# Side-Chain Substitutions in a Nanobody Against a Streptomyces Toxin Domain

The target was a polymorphic toxin type 24 domain-containing protein from Streptomyces.

Target sequence: MPWCGIDLSSATPHSGRFPNSAKPNEVLVRGKHDGSVTAYAVYDDQGLPIKRVDVDPDSKPHGGVPAPHVLETTRNVNPKTGQTFLTWKKMPRPARPDELPQ

Starting nanobody (VHH), numbered sequentially like the target: QVQLQESGGGLVQAGGSLRLSCAASGHTSSIKLMGWFRQAPGKEREFVGAISFHFDTTSYADSVKDRFTISRDNAKNTVYLEMNNLKPEDTAVYYCAAANRLSIKIRDESIYAYWGQGTQVTVSS

Co-folded model of the target and the binder:
């Protein structure tokens, strides 16, 4: 749903730090003890992280950018081997409305 | 496509106990969160407590913490609100509500798509 916020109902609950790899195409979601969502992480078709979205406005700023914000990777492919590797962008960005749950 | 039916309301003396039930029917597998709200005469509806099926957690408004307990019976698609040590201030219509999406605002009634009709709880002094 491109103009509605993200639907995380199929995302897998996760506690603690989001892992550096997961199942292909996985979305992991973290919540507070009260059941509200605080963050989620999206993984590509090779199980590498695409982004982490901190959705709770009360989360700490990251790099001076207040939540809700997004930490993203850049995917690169070694042209000789075809192996994918990633680099995290230095600065987060504000989350877009379509990246936020209700 | 989800219907909620509260039951168990009534008249009780201060210090007493009641258990409310919220039976869900229809497309119940879509429910991620169930909440209890209440509305006293002349007041806005307020959050009482919620149970998250997704994170397997419960939470409560400060005014009812340690007196009220939310539990579920998966076999019956039913959530309960056990109310102990009731006070006249607990007098209200109690509503059960359900959400089919995860949210950052579980205390906000706007995230709940389905609502019961309410059940009256009256606590006499």

All structures and binding effects described here were predicted by computation, and none is an experimental finding.

## 1. N100H

The N100H mutant was predicted to bind the target about as well as the starting design. Asn100, in the binder's CDR3, only grazed target Ser9, and histidine did the same. The position seemed too peripheral for the ring to matter, and asparagine stayed.

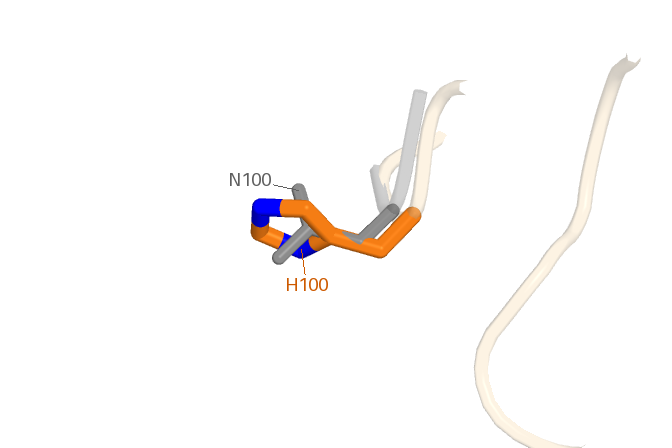
N100H, with the old side chain gray and the new one orange; target residues, blue in the close-ups, are too distant to appear here. Here and below, any dashes link polar atoms that lie close in one sampled model; only those that persist from model to model count as bonds in the text.

## 2. K32N

With the running best as the baseline, K32N left predicted affinity essentially unchanged. Lys32 in the binder's CDR1 rested against target Ser9, which the shorter asparagine scarcely reached. Neither that packing nor the positive charge appeared to contribute much. Lysine was retained.

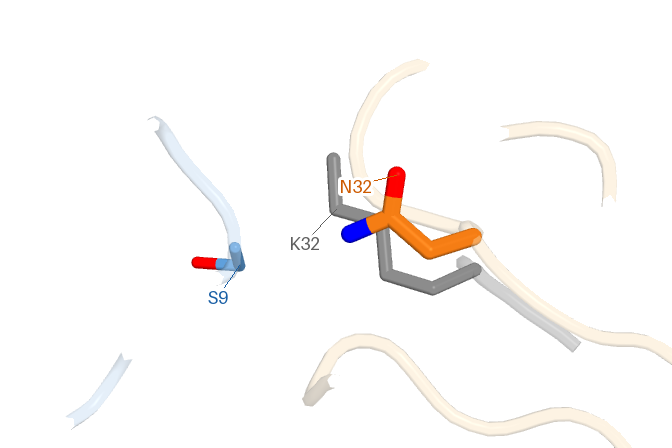
K32N beside target Ser9.

## 3. L102H

Modeled next was L102H, which appeared to impair binding severely. Leu102 in the binder's CDR3 had nestled against target Leu8, Ser9, Val29 and Val37, whereas the mutant gave no reliable complex. A flat, polar imidazole probably suited this largely aliphatic patch poorly. Leucine remained.

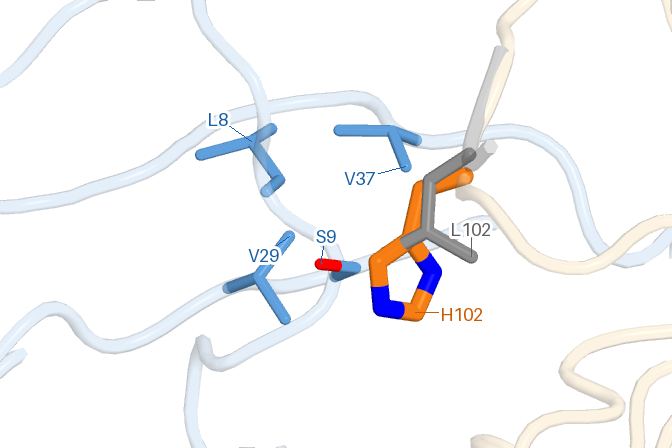
L102H with target Leu8, Ser9, Val29 and Val37.

## 4. I104V

The I104V mutant was predicted to bind about as well as the running best. Ile104 in the binder's CDR3 touched target Val37 and Val55 and made a main-chain hydrogen bond with target Gln102. Valine, one carbon smaller, lost only the Val37 contact, which was apparently dispensable. The substitution was not adopted.

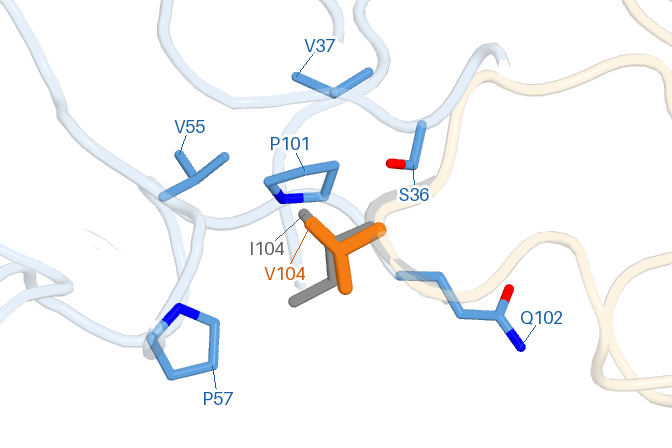
I104V among target Ser36, Val37, Val55, Pro57, Pro101 and Gln102.

## 5. S103E

Relative to the running best, S103E lowered predicted affinity. Ser103 in the binder's CDR3 had paired its backbone with that of target Val37 and hydrogen-bonded to the backbone of target Gln102. With glutamate, the complex could not be modeled with confidence. A long, charged side chain may have been hard to accommodate where the chains ran so close, and serine was kept.

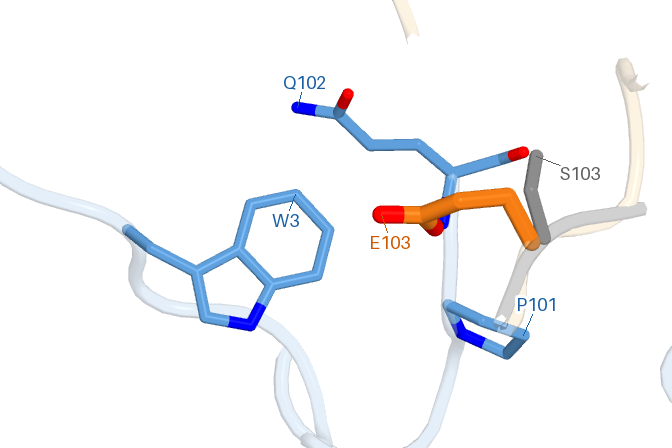
S103E near target Trp3, Pro101 and Gln102.

## 6. I106V

In the model, I106V appeared to enhance binding. Ile106 in the binder's CDR3 lay against target Asp34 and Ser36, and valine also reached the intervening Gly35. The smaller side chain may have let this target loop settle closer. Binder Thr57 lost its hydrogen bond to the Gly35 backbone and binder Ile104 its contact with target Val37, yet the mutant became the running best.

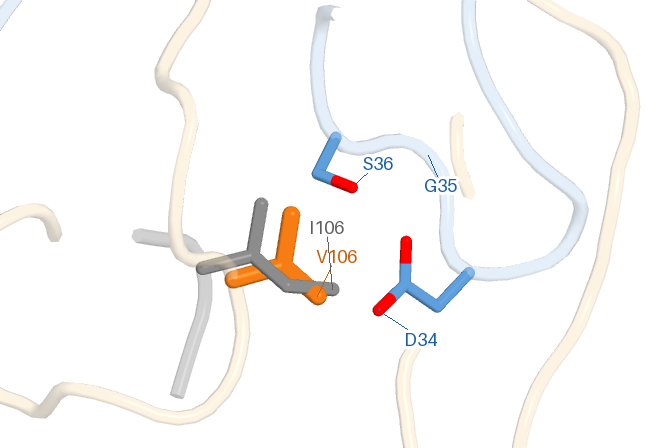
I106V against target Asp34, Gly35 and Ser36.

## 7. S103E

The S103E mutant, now built on the Val106 design, was predicted to bind the target far worse. Binder Ser103 had still been hydrogen-bonded to the backbones of target Val37 and Gln102, and glutamate again left no dependable binding arrangement. Its failure on both backgrounds suggested a local mismatch, so serine stayed.

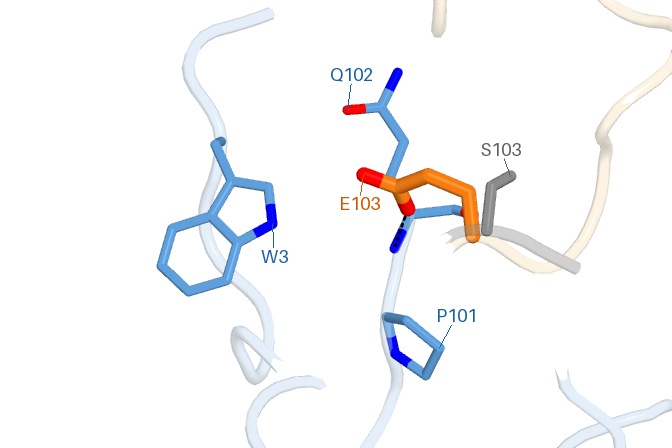
S103E on the Val106 background, with target Trp3, Pro101 and Gln102.

## 8. L102I

Against the running best, L102I reduced predicted affinity. Isoleucine met target Leu8, Val29 and Val37, just as binder Leu102 had, and the Thr57 and Ile104 contacts lost with I106V returned. The contacts therefore did not explain the decline. Branching nearer the backbone may have made for a poorer fit despite the equal size. Leucine was retained.

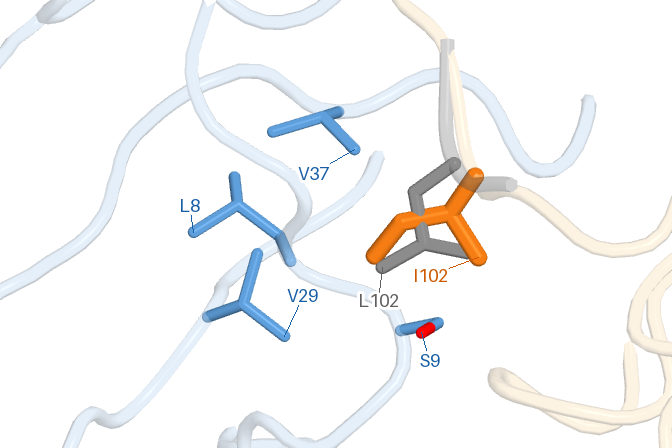
L102I with target Leu8, Ser9, Val29 and Val37.

## 9. S59Y

When S59Y was modeled, it appeared to weaken binding greatly. Ser59 in the binder's CDR2 had sat against target Asp34. The mutant docked differently, with tyrosine on target Asn25, which suggested that the original arrangement had no room for a bulky ring there. Serine remained.

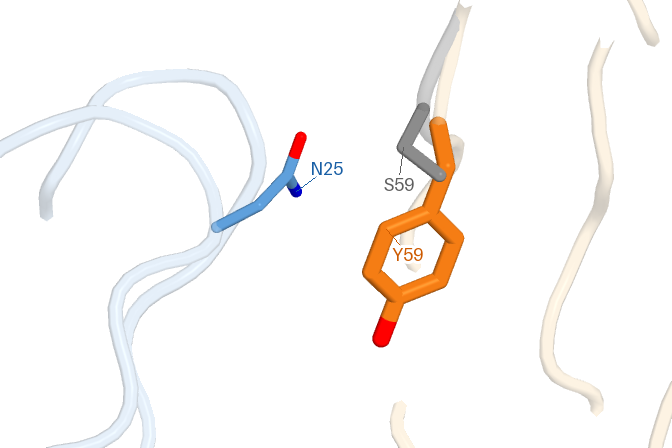
S59Y near target Asn25, with the previous binder superimposed on the new pose.

## 10. L102V

The L102V mutant was predicted to bind much worse than the running best. Binder Leu102 had spanned target Leu8, Val29 and Val37, but valine yielded no trustworthy complex. Valine branches as early as isoleucine and is smaller, so it plausibly combined an awkward shape with too little reach. It was discarded.

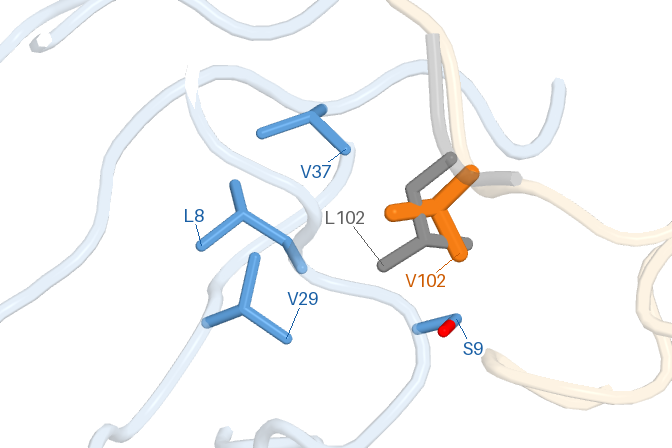
L102V with target Leu8, Ser9, Val29 and Val37.

## 11. L102E

With the running best as the baseline, L102E sharply lowered predicted affinity. The mutant could not be placed on the target with confidence. Glutamate in place of binder Leu102 would have set a carboxylate among target Leu8, Val29 and Val37, whose side chains could not compensate for the water it shed. Leucine again stayed.

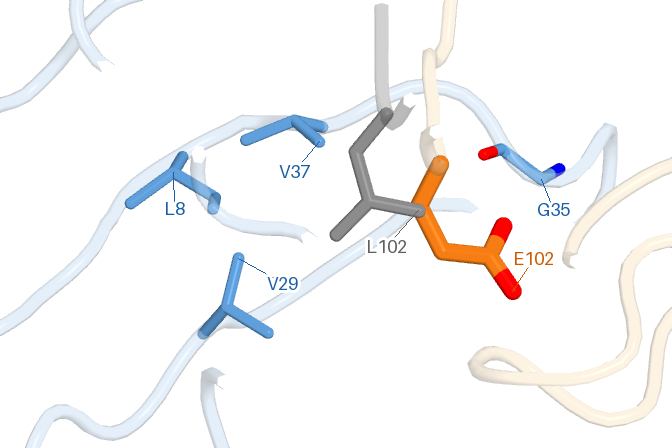
L102E with target Leu8, Val29, Gly35 and Val37, the mutant superimposed on the earlier design's pose.

## 12. H54F

The model with H54F indicated enhanced binding. His54 in the binder's CDR2 had hydrogen-bonded to the backbone of target Ala11 and leaned on Pro13. Phenylalanine gave up the bond but covered target Ala11, Thr12, Pro13 and Val29.

The broader nonpolar contact probably outweighed that loss, even though binder Phe55 parted from target Val37 and binder Leu102 from target Val29. Phe54 joined Val106 in the running best.

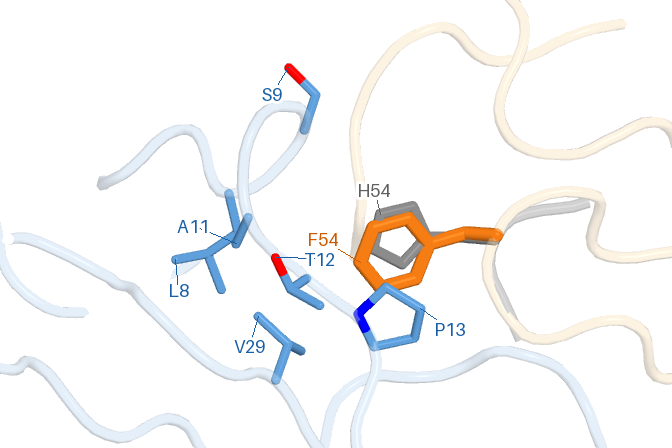
H54F among target Leu8, Ser9, Ala11, Thr12, Pro13 and Val29.

## 13. K105R

The K105R mutant was predicted to bind the target about as well as the running best. Lys105 in the binder's CDR3 brushed target Ser36 and Gln102, and arginine brushed only Gln102. Exchanging one positive side chain for another at the interface's edge apparently mattered little, and lysine was kept.

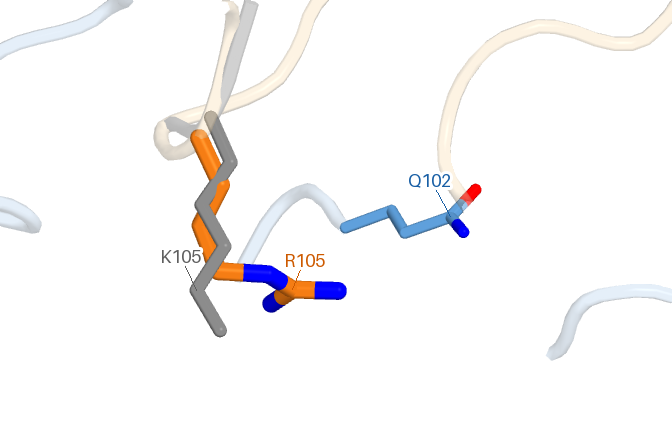
K105R beside target Gln102.

## 14. S103P

Compared with the running best, S103P kept predicted affinity near baseline. Proline preserved binder Ser103's main-chain hydrogen bond with target Val37 but lost the bond to target Gln102. Binder Ile104 and Val106 gained backbone hydrogen bonds to target Ser36, and Ile104 reached target Pro101, while binder Lys32 lost a bond to the target's Ser9 backbone.

These changes may have offset one another. Unlike glutamate, a compact, uncharged residue seemed tolerable here, although serine was retained.

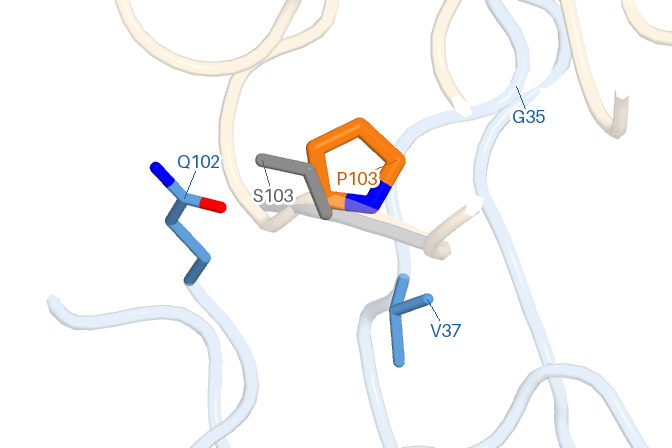
S103P with target Gly35, Val37 and Gln102.

## 15. N100D

As modeled, N100D appeared to leave binding largely unaffected. Aspartate, like binder Asn100, only skimmed target Ser9. Together with N100H, this suggested that the position was insensitive to modest changes of shape or charge. Asparagine stayed.

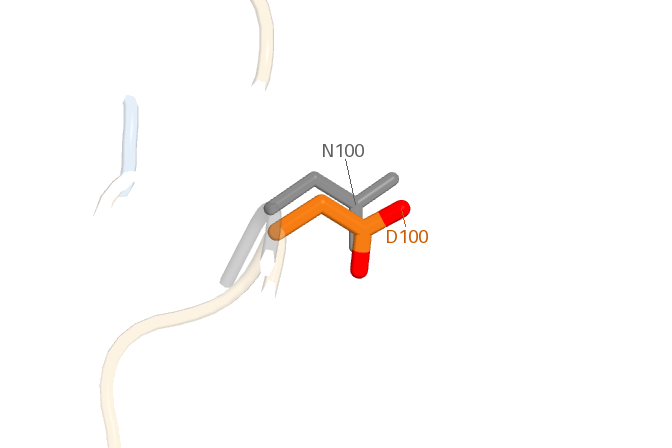
N100D, with no target residue near enough to be drawn.

## 16. T57V

The T57V mutant was predicted to bind the target better. Thr57 in the binder's CDR2 had pressed on target His33 and hydrogen-bonded to its backbone. Valine, with a methyl in place of the hydroxyl, made only light contact with target His33, Asp34 and Gly35.

Elsewhere, binder Phe55 regained target Val37, and binder Ile104 and Val106 formed backbone hydrogen bonds to target Ser36. The benefit may thus have been indirect, though similar Ser36 bonds had brought no net gain with S103P. Val57 was carried into the running best.

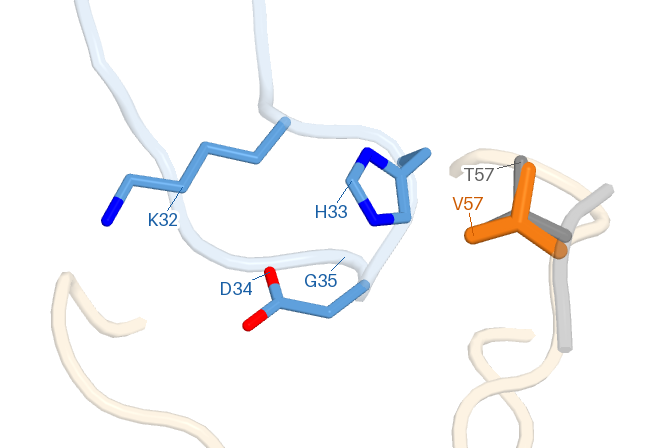
T57V beside target Lys32, His33, Asp34 and Gly35.

## 17. V106D

Against the running best, V106D lowered predicted affinity substantially. Binder Val106 had covered target Asp34, Gly35 and Ser36. Aspartate kept the backbone hydrogen bond to Ser36 and added a bond to that residue's main chain, but withdrew from Asp34 and Gly35, possibly repelled by the like charge of Asp34.

Binder Arg101 also lost its salt bridge with target Asp7, and binder Ile104 its hydrogen bond to target Ser36. Valine was retained.

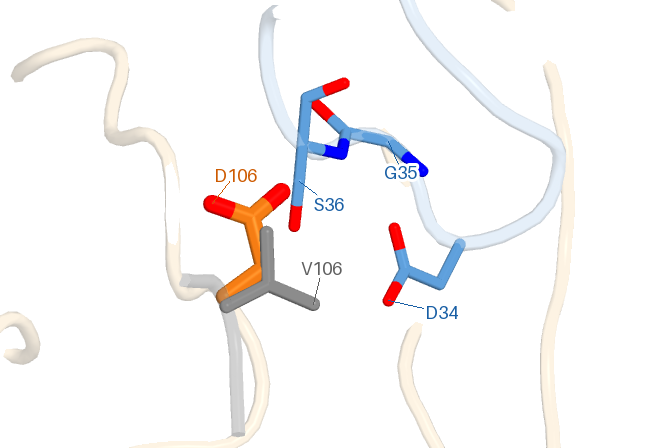
V106D against target Asp34, Gly35 and Ser36.

## The final design

The best design overall was H54F/T57V/I106V. It was predicted to bind far better than the starting nanobody, and its interface was modeled with confidence.

Final sequence: QVQLQESGGGLVQAGGSLRLSCAASGHTSSIKLMGWFRQAPGKEREFVGAISFFFDVTSYADSVKDRFTISRDNAKNTVYLEMNNLKPEDTAVYYCAAANRLSIKVRDESIYAYWGQGTQVTVSS

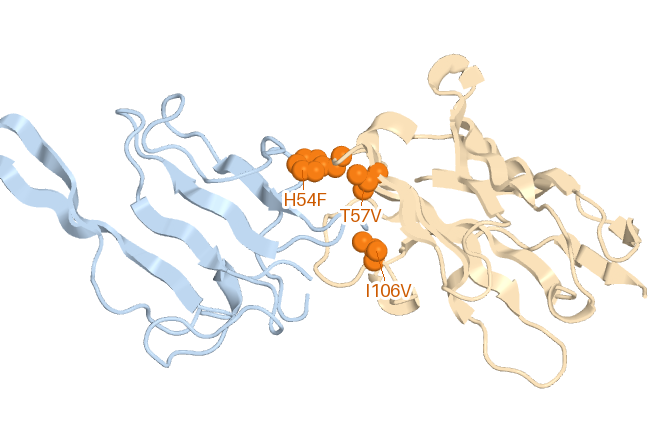
The final complex, with the target pale blue, the binder pale orange and the side chains that differ from the start as orange spheres.

## What the target wanted from a binder

The predictions favored nonpolar cover, supplied by CDR2 and CDR3, for the target surface around Leu8, Pro13, Val29 and Val37. Binder position 102 did best with leucine: even isoleucine fell short, and valine, histidine and glutamate fared far worse. Phenylalanine was preferred to histidine at binder position 54, over target Ala11 to Pro13. Binder Phe55 packed broadly alongside it and binder Arg101 paired with target Asp7, but neither was varied.

Along the target loop from His33 to Ser36, the models favored small, uncharged side chains: valine at binder positions 57 and 106, and serine at 59. Binder residues 103, 104 and 106 lay close enough to hydrogen-bond through their backbones to target Val37, Gln102 and Ser36. Position 103 accepted serine or proline, and 104 accepted isoleucine or valine. Binder positions 32, 100 and 105 were indifferent to the substitutions tried.

By these predictions, a binder should avoid acidic side chains at positions 102, 103 and 106, a bulky ring at 59, and departures from leucine's shape at 102.